# Changing a minibinder against a RusA-like resolvase from Rothia

The binder covered a largely β-stranded surface of the target, a RusA-like resolvase from Rothia. Its two strands paired with either side of a strand near the target's N-terminus, while its third helix lay across neighbouring nonpolar side chains and reached an acidic loop. All structures and binding effects here were predicted by computation, not measured in a laboratory.

Target sequence: MTLHPSETPPATITLKKTPHSKPILRWIPLDGKTLLSINRSNGTHWRTYRKNADEWKHAANHDIHQWKNEHPSHQIPTLTHAQIDIWIYKARRGRYDPANLYPTAKAIIDTYVQAGLLPDDNHEHLDGPHLHHGGFDKEAPGLLIVITPLHHQPEPPTHPQH

Starting binder and first lead: DEITINLYFGGNKEEVDEAVKKLEKYLQIPEIKELVEKLIEIIKKYGRSKSKALIIKEVAKALDDFAWKNDYDVTLKPNQ

## Round 1: I3W and D71Y

Together, I3W and D71Y were expected to reduce affinity sharply. Binder Ile3, in the first strand, and Asp71, in a loop, had made backbone hydrogen bonds with target Leu15 and Thr18, respectively. Asp71 also formed a salt bridge with target Lys22. The variant could not be placed reliably, perhaps because of the lost charge or tryptophan's bulk.

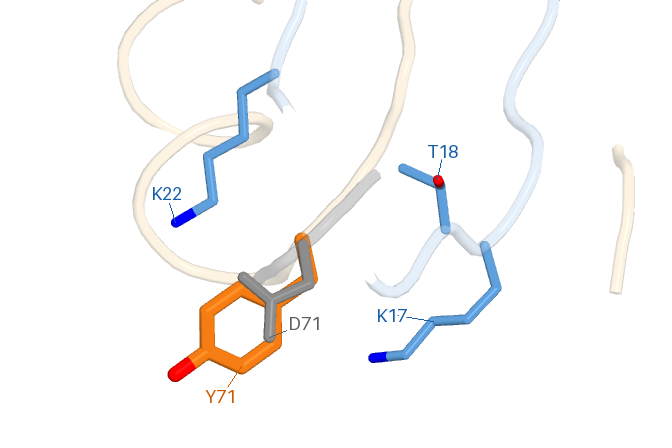
D71Y overlaid on the earlier pose, with the old side chain gray, the new one orange, and target Lys17, Thr18 and Lys22 blue. These views use one predicted model apiece and draw its polar contacts as dashes; the text follows the consensus of the predictions, so the two can differ.

## Round 2: L7F and L39E

L7F and L39E were expected to reduce affinity greatly. Binder Leu7, in the first strand, had rested against target Ala11, and Leu39, in the second helix, against target Ile13. No dependable binding mode emerged. A rigid ring or a charge may have suited this nonpolar patch poorly.

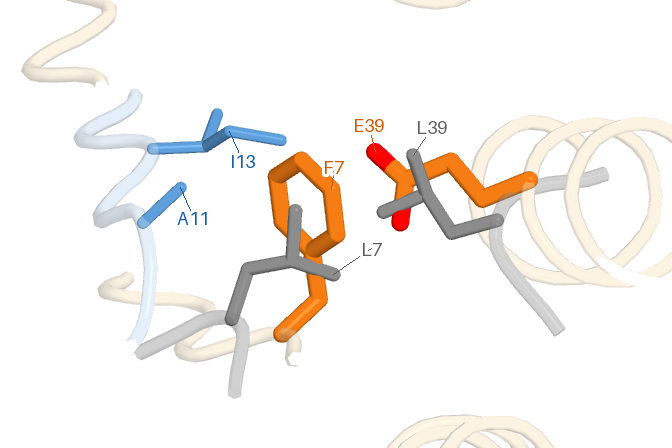
L7F and L39E beside target Ala11 and Ile13.

## Round 3: K52R and D73L

The pair K52R and D73L was expected to enhance affinity, and the variant became the current lead. In the binder's third helix, Arg52 kept the backbone hydrogen bond to target Asp137 but lost lysine's contact with target Thr8. In the second strand, Leu73 stayed paired with target Lys16 and exchanged a contact with target Thr18 for one with Pro23, which binder Ala67 no longer touched. Leucine against a proline ring plausibly helped, although neither change was tested alone.

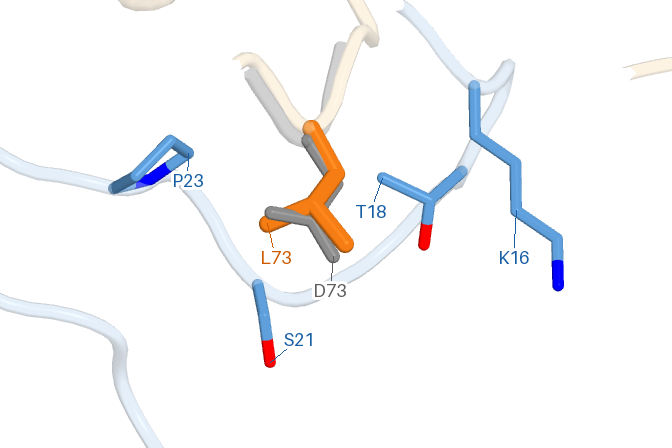
D73L among target Lys16, Thr18, Ser21 and Pro23.

## Round 4: A53M

A53M was expected to reduce affinity severely. Binder Ala53, early in the third helix, had nestled among target Trp27, Tyr89, Asp137 and Ala140, its backbone hydrogen-bonded to that aspartate. Methionine probably needed more room than this recess offered, and no convincing complex was predicted.

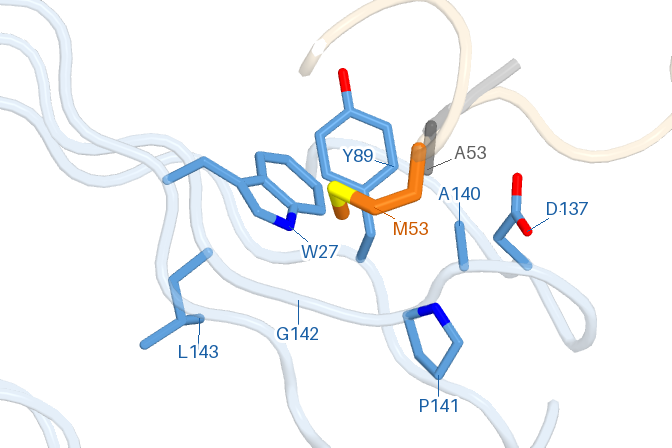
A53M overlaid on the earlier pose, near target Trp27, Tyr89, Asp137 and Ala140.

## Round 5: K50M and I56L

Combining K50M with I56L was expected to reduce affinity substantially. Binder Lys50, in a loop, had no consistent partner, whereas Ile56, in the third helix, met target Tyr89 and Leu144. The variant's placement was uncertain. Leucine's different branching may have spoiled the fit, but the loop change could also have contributed.

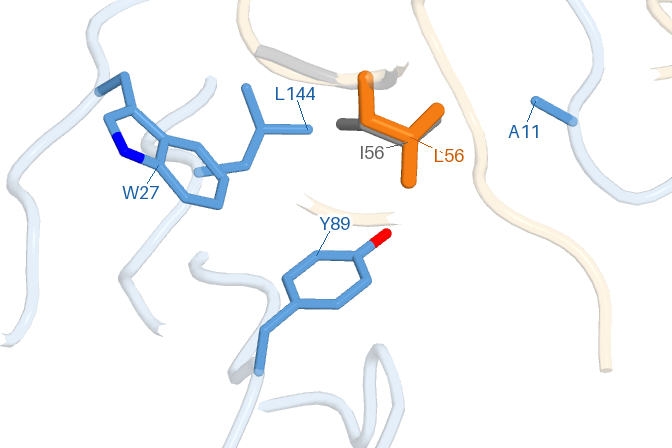
I56L on the earlier pose, with target Ala11, Trp27, Tyr89 and Leu144.

## Round 6: T4I and L76I

Together, T4I and L76I were expected to enhance affinity, and both joined the current lead. Position 4, in the binder's first strand, only grazed target Thr12, Ile13 and Thr14 before and after. Position 76, in the second strand, moved its contact from target Leu144 to Ala11 and Ile13.

Elsewhere, binder Ile5, Asn6 and Ala67 gained contacts, while binder Ile32, Leu35 and Leu39 lost theirs. Isoleucine favors β-strands and may have seated the paired strands better, though the two changes could not be separated.

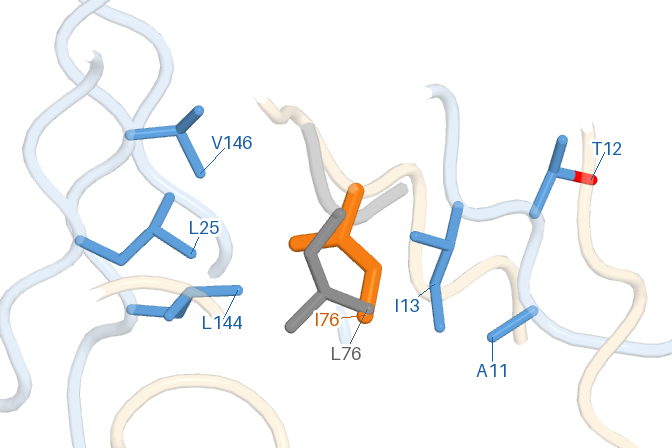
L76I with target Ala11, Ile13, Leu25 and Leu144.

## Round 7: K57T

On its own, K57T was expected to reduce affinity markedly. Binder Lys57, in the third helix, had lain against target Trp27, and the variant found no reliable position. Threonine probably could not cover the indole ring as lysine's long hydrocarbon stem did, and it is also less suited to helices.

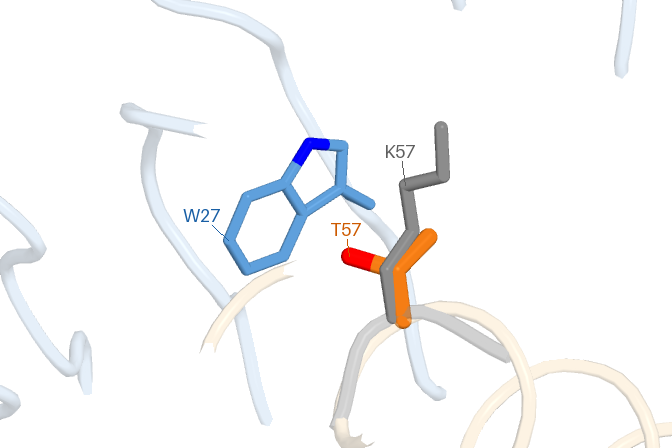
K57T on the earlier pose, beside target Trp27.

## Round 8: L73E and K77Q

L73E with K77Q was expected to reduce affinity greatly. Both second-strand positions kept their backbone pairing. Binder Glu73 touched target Thr18 as well as Pro23, and binder Gln77 reached target Trp87. These contacts did not explain the loss, although returning a negative charge to position 73 may have been costly.

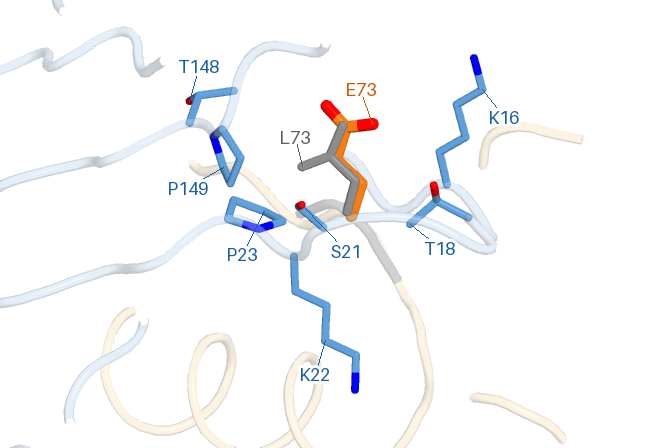
L73E among target Lys16, Thr18, Pro23, Thr148 and Pro149.

## Round 9: I5N

The single change I5N was expected to reduce affinity steeply. Binder Ile5, in the first strand, had paired with the backbone of target Ile13 and leaned on target Leu15. The complex became uncertain, possibly because polar asparagine weakened both the strand and its hydrophobic contact.

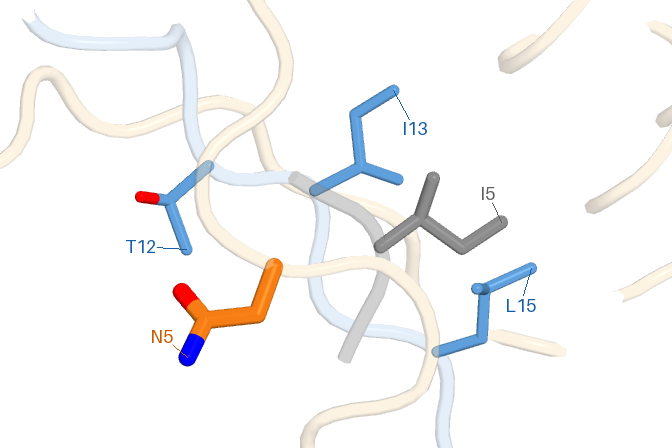
I5N on the earlier pose, alongside target Thr12, Ile13 and Leu15.

## Round 10: E2L and A67Q

E2L and A67Q were jointly expected to reduce affinity by a wide margin. Binder Glu2, near the N-terminus, had touched target Thr14, and Ala67, in the third helix, target Pro23. Glutamine may have crowded the proline, but without a trustworthy model the cause remained open.

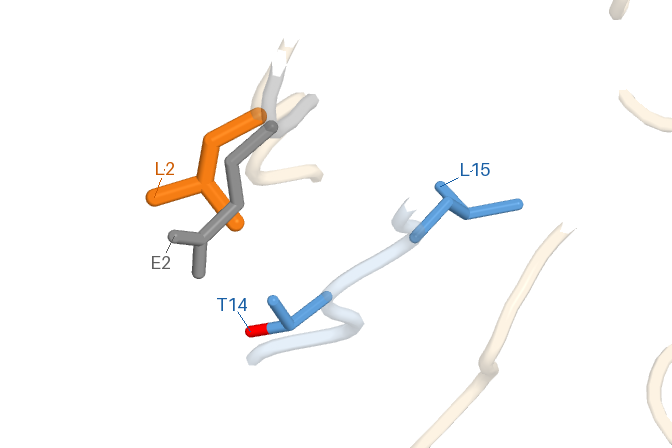
E2L on the earlier pose, near target Thr14 and Leu15.

## Round 11: Q80Y

Q80Y was expected to reduce affinity. The binder's C-terminal glutamine had only brushed target Pro9, whereas tyrosine settled against target His133. Contacts around target Pro9 and Pro10 rearranged, and binder Ala60 lost touch with target Leu25. The new aromatic contact apparently did not compensate for shifts elsewhere.

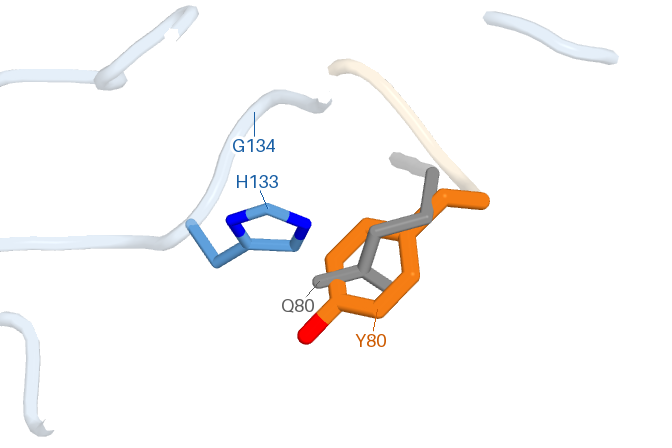
Q80Y beside target His133 and Gly134.

## Round 12: E2Y and Y8F

In combination, E2Y and Y8F were expected to reduce affinity sharply. Both loop residues kept their old partners, with binder Tyr2 adding target Lys16 and binder Phe8 adding target Pro9. Binder Asn70 lost its backbone hydrogen bond to target Lys17, but the contacts gave no clear reason for so large a decline.

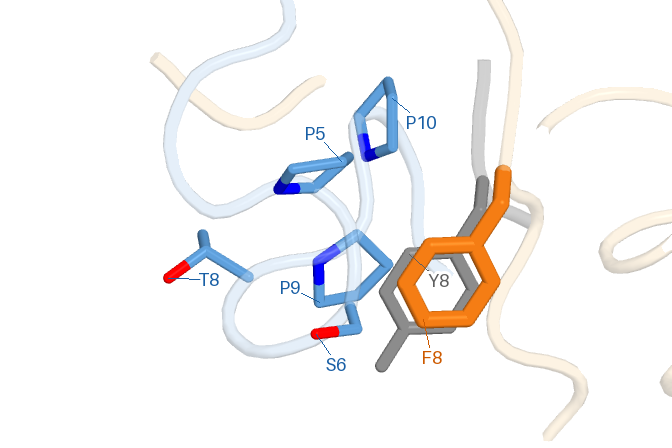
Y8F near target Thr8, Pro9 and Pro10.

## Round 13: I76M and P78I

The pair I76M and P78I was expected to reduce affinity strongly. Binder Met76 kept target Ile13, lost target Ala11 and made a backbone hydrogen bond to target Tyr89. In the binder's tail, Ile78 left target Trp87 for Tyr89 and Asp137, and paired with the backbone of target Gly134. The binder shifted, and its Ser51 lost a hydrogen bond to target Asp137, suggesting that the new contacts came at the expense of the original seating.

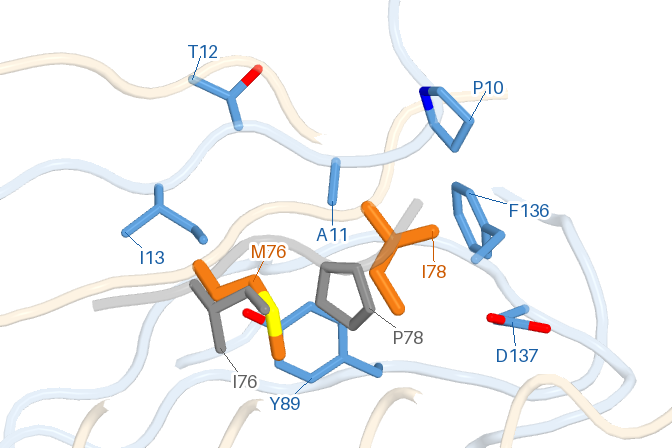
I76M and P78I, with the old binder overlaid on the new pose, near target Ala11, Ile13, Tyr89 and Asp137.

## Round 14: L7E and R52I

L7E and R52I were expected to reduce affinity drastically. Binder Leu7 had paired with and covered target Ala11, while the backbone of binder Arg52 bonded to target Asp137. No credible arrangement remained. Charge at a nonpolar contact, or the loss of a positive residue near the acidic loop, may have been responsible.

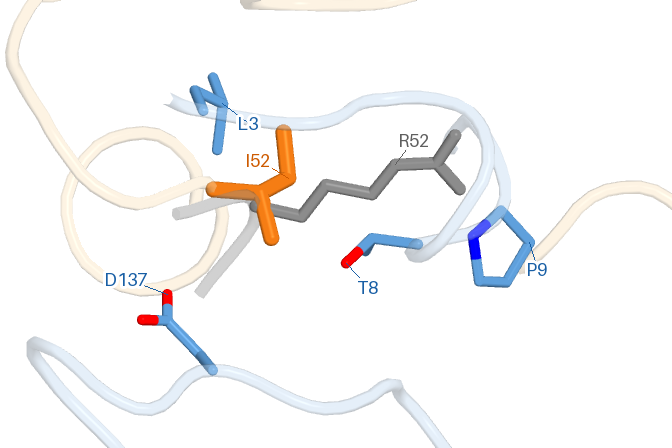
R52I with target Leu3, Thr8, Pro9 and Asp137.

## Round 15: F9Y and A53V

Making F9Y alongside A53V was expected to reduce affinity greatly. Binder Phe9, in a loop, had touched target Ala11, and binder Ala53 sat against target Tyr89, Asp137 and Ala140. The variant lacked a well-defined position. Crowding by valine would agree with the methionine result, though tyrosine's hydroxyl might also have mattered.

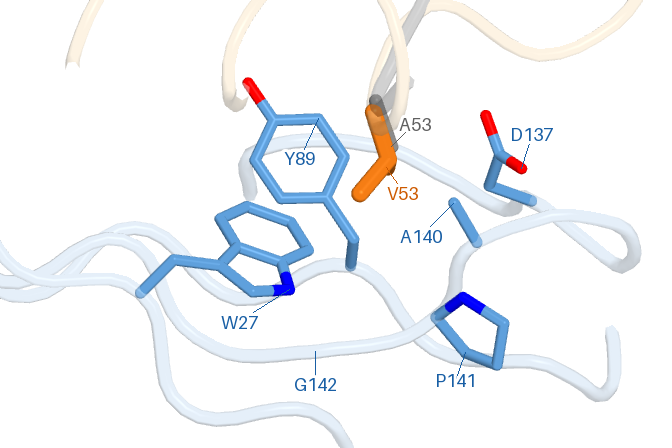
A53V on the earlier pose, among target Trp27, Tyr89, Asp137 and Ala140.

## Round 16: A53G and K77F

A53G with K77F was expected to reduce affinity severely. Glycine removed the binder methyl group that had faced target Tyr89, while phenylalanine replaced a second-strand lysine paired with target Thr12. The predicted complex was unreliable. Glycine may have left a gap or loosened the helix, but its effect was not isolated.

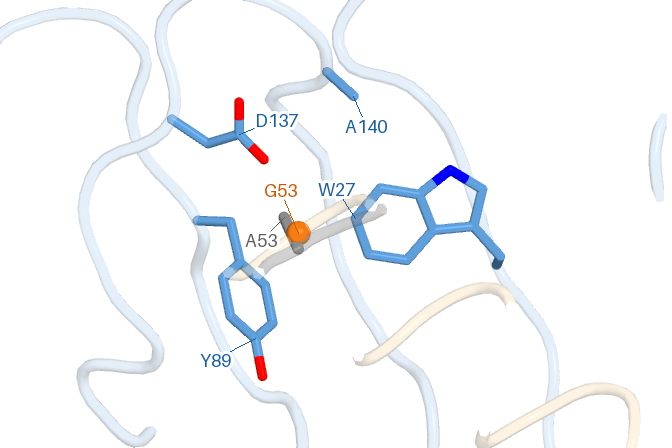
A53G with target Trp27, Tyr89, Asp137 and Ala140.

## Round 17: D64E

On its own, D64E was expected to enhance affinity, and it entered the current lead. Binder Asp64, in the third helix, had hydrogen-bonded to the backbone of target Leu25. Glutamate kept that bond, lay against target Ile24 and Leu25, and added a salt bridge with target Arg26 and a hydrogen bond to target Trp67. The extra methylene probably brought these partners within reach of the same charge. Binder Trp68 and Leu73 also gained contacts with target Trp67 and Thr148, respectively, while binder Leu63 left target Leu25.

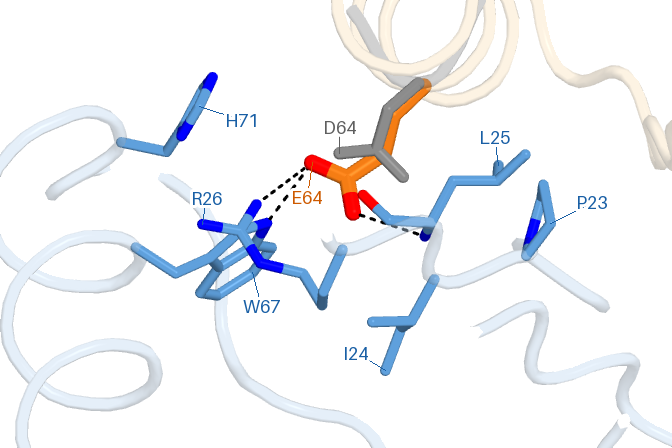
D64E among target Ile24, Leu25, Arg26 and Trp67.

## The resulting design

The best design carried T4I, K52R, D64E, D73L and L76I. Together these changes were expected to enhance affinity greatly over the starting binder, and the interface was modelled with confidence.

Final sequence: DEIIINLYFGGNKEEVDEAVKKLEKYLQIPEIKELVEKLIEIIKKYGRSKSRALIIKEVAKALEDFAWKNDYLVTIKPNQ

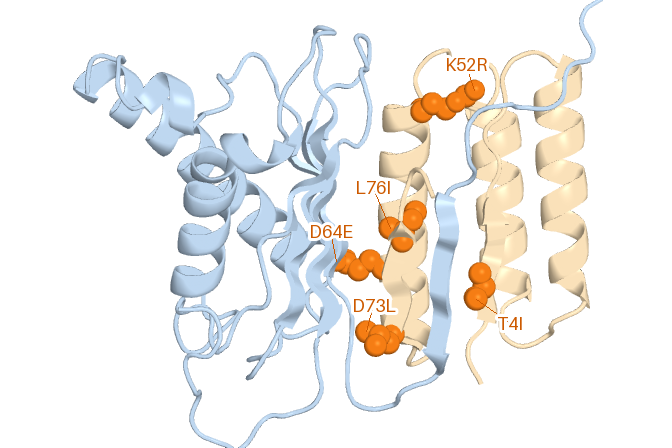
The final complex, with the target pale blue, the binder pale orange and side chains differing from the start as orange spheres.

## What this target wants from a binder

The predictions favored two binder strands pairing along the target backbone from Ala11 to Thr18, with aliphatic side chains at binder positions 3, 5, 7, 73 and 76. Ile5 had direct support from a single change, whereas the others were changed only in pairs.

On the binder's third helix, they favored alanine at 53 beside target Tyr89 and Asp137, a long lysine at 57 against target Trp27, and glutamate at 64 to reach target Arg26 and Trp67. Paired changes also suggested keeping a positive residue at 52 and isoleucine at 56. Just ahead of this helix, binder Ser49 and Ser51 supplied hydrogen bonds to the target's acidic loop.

The predictions argued against bulk at position 53, a short branched residue at 57, and polar or charged replacements at the nonpolar strand positions. Extra contacts near the binder's ends brought no expected gain in affinity. The favored changes preserved the backbone pairing and adjusted side-chain shape, polarity or reach within the existing interface.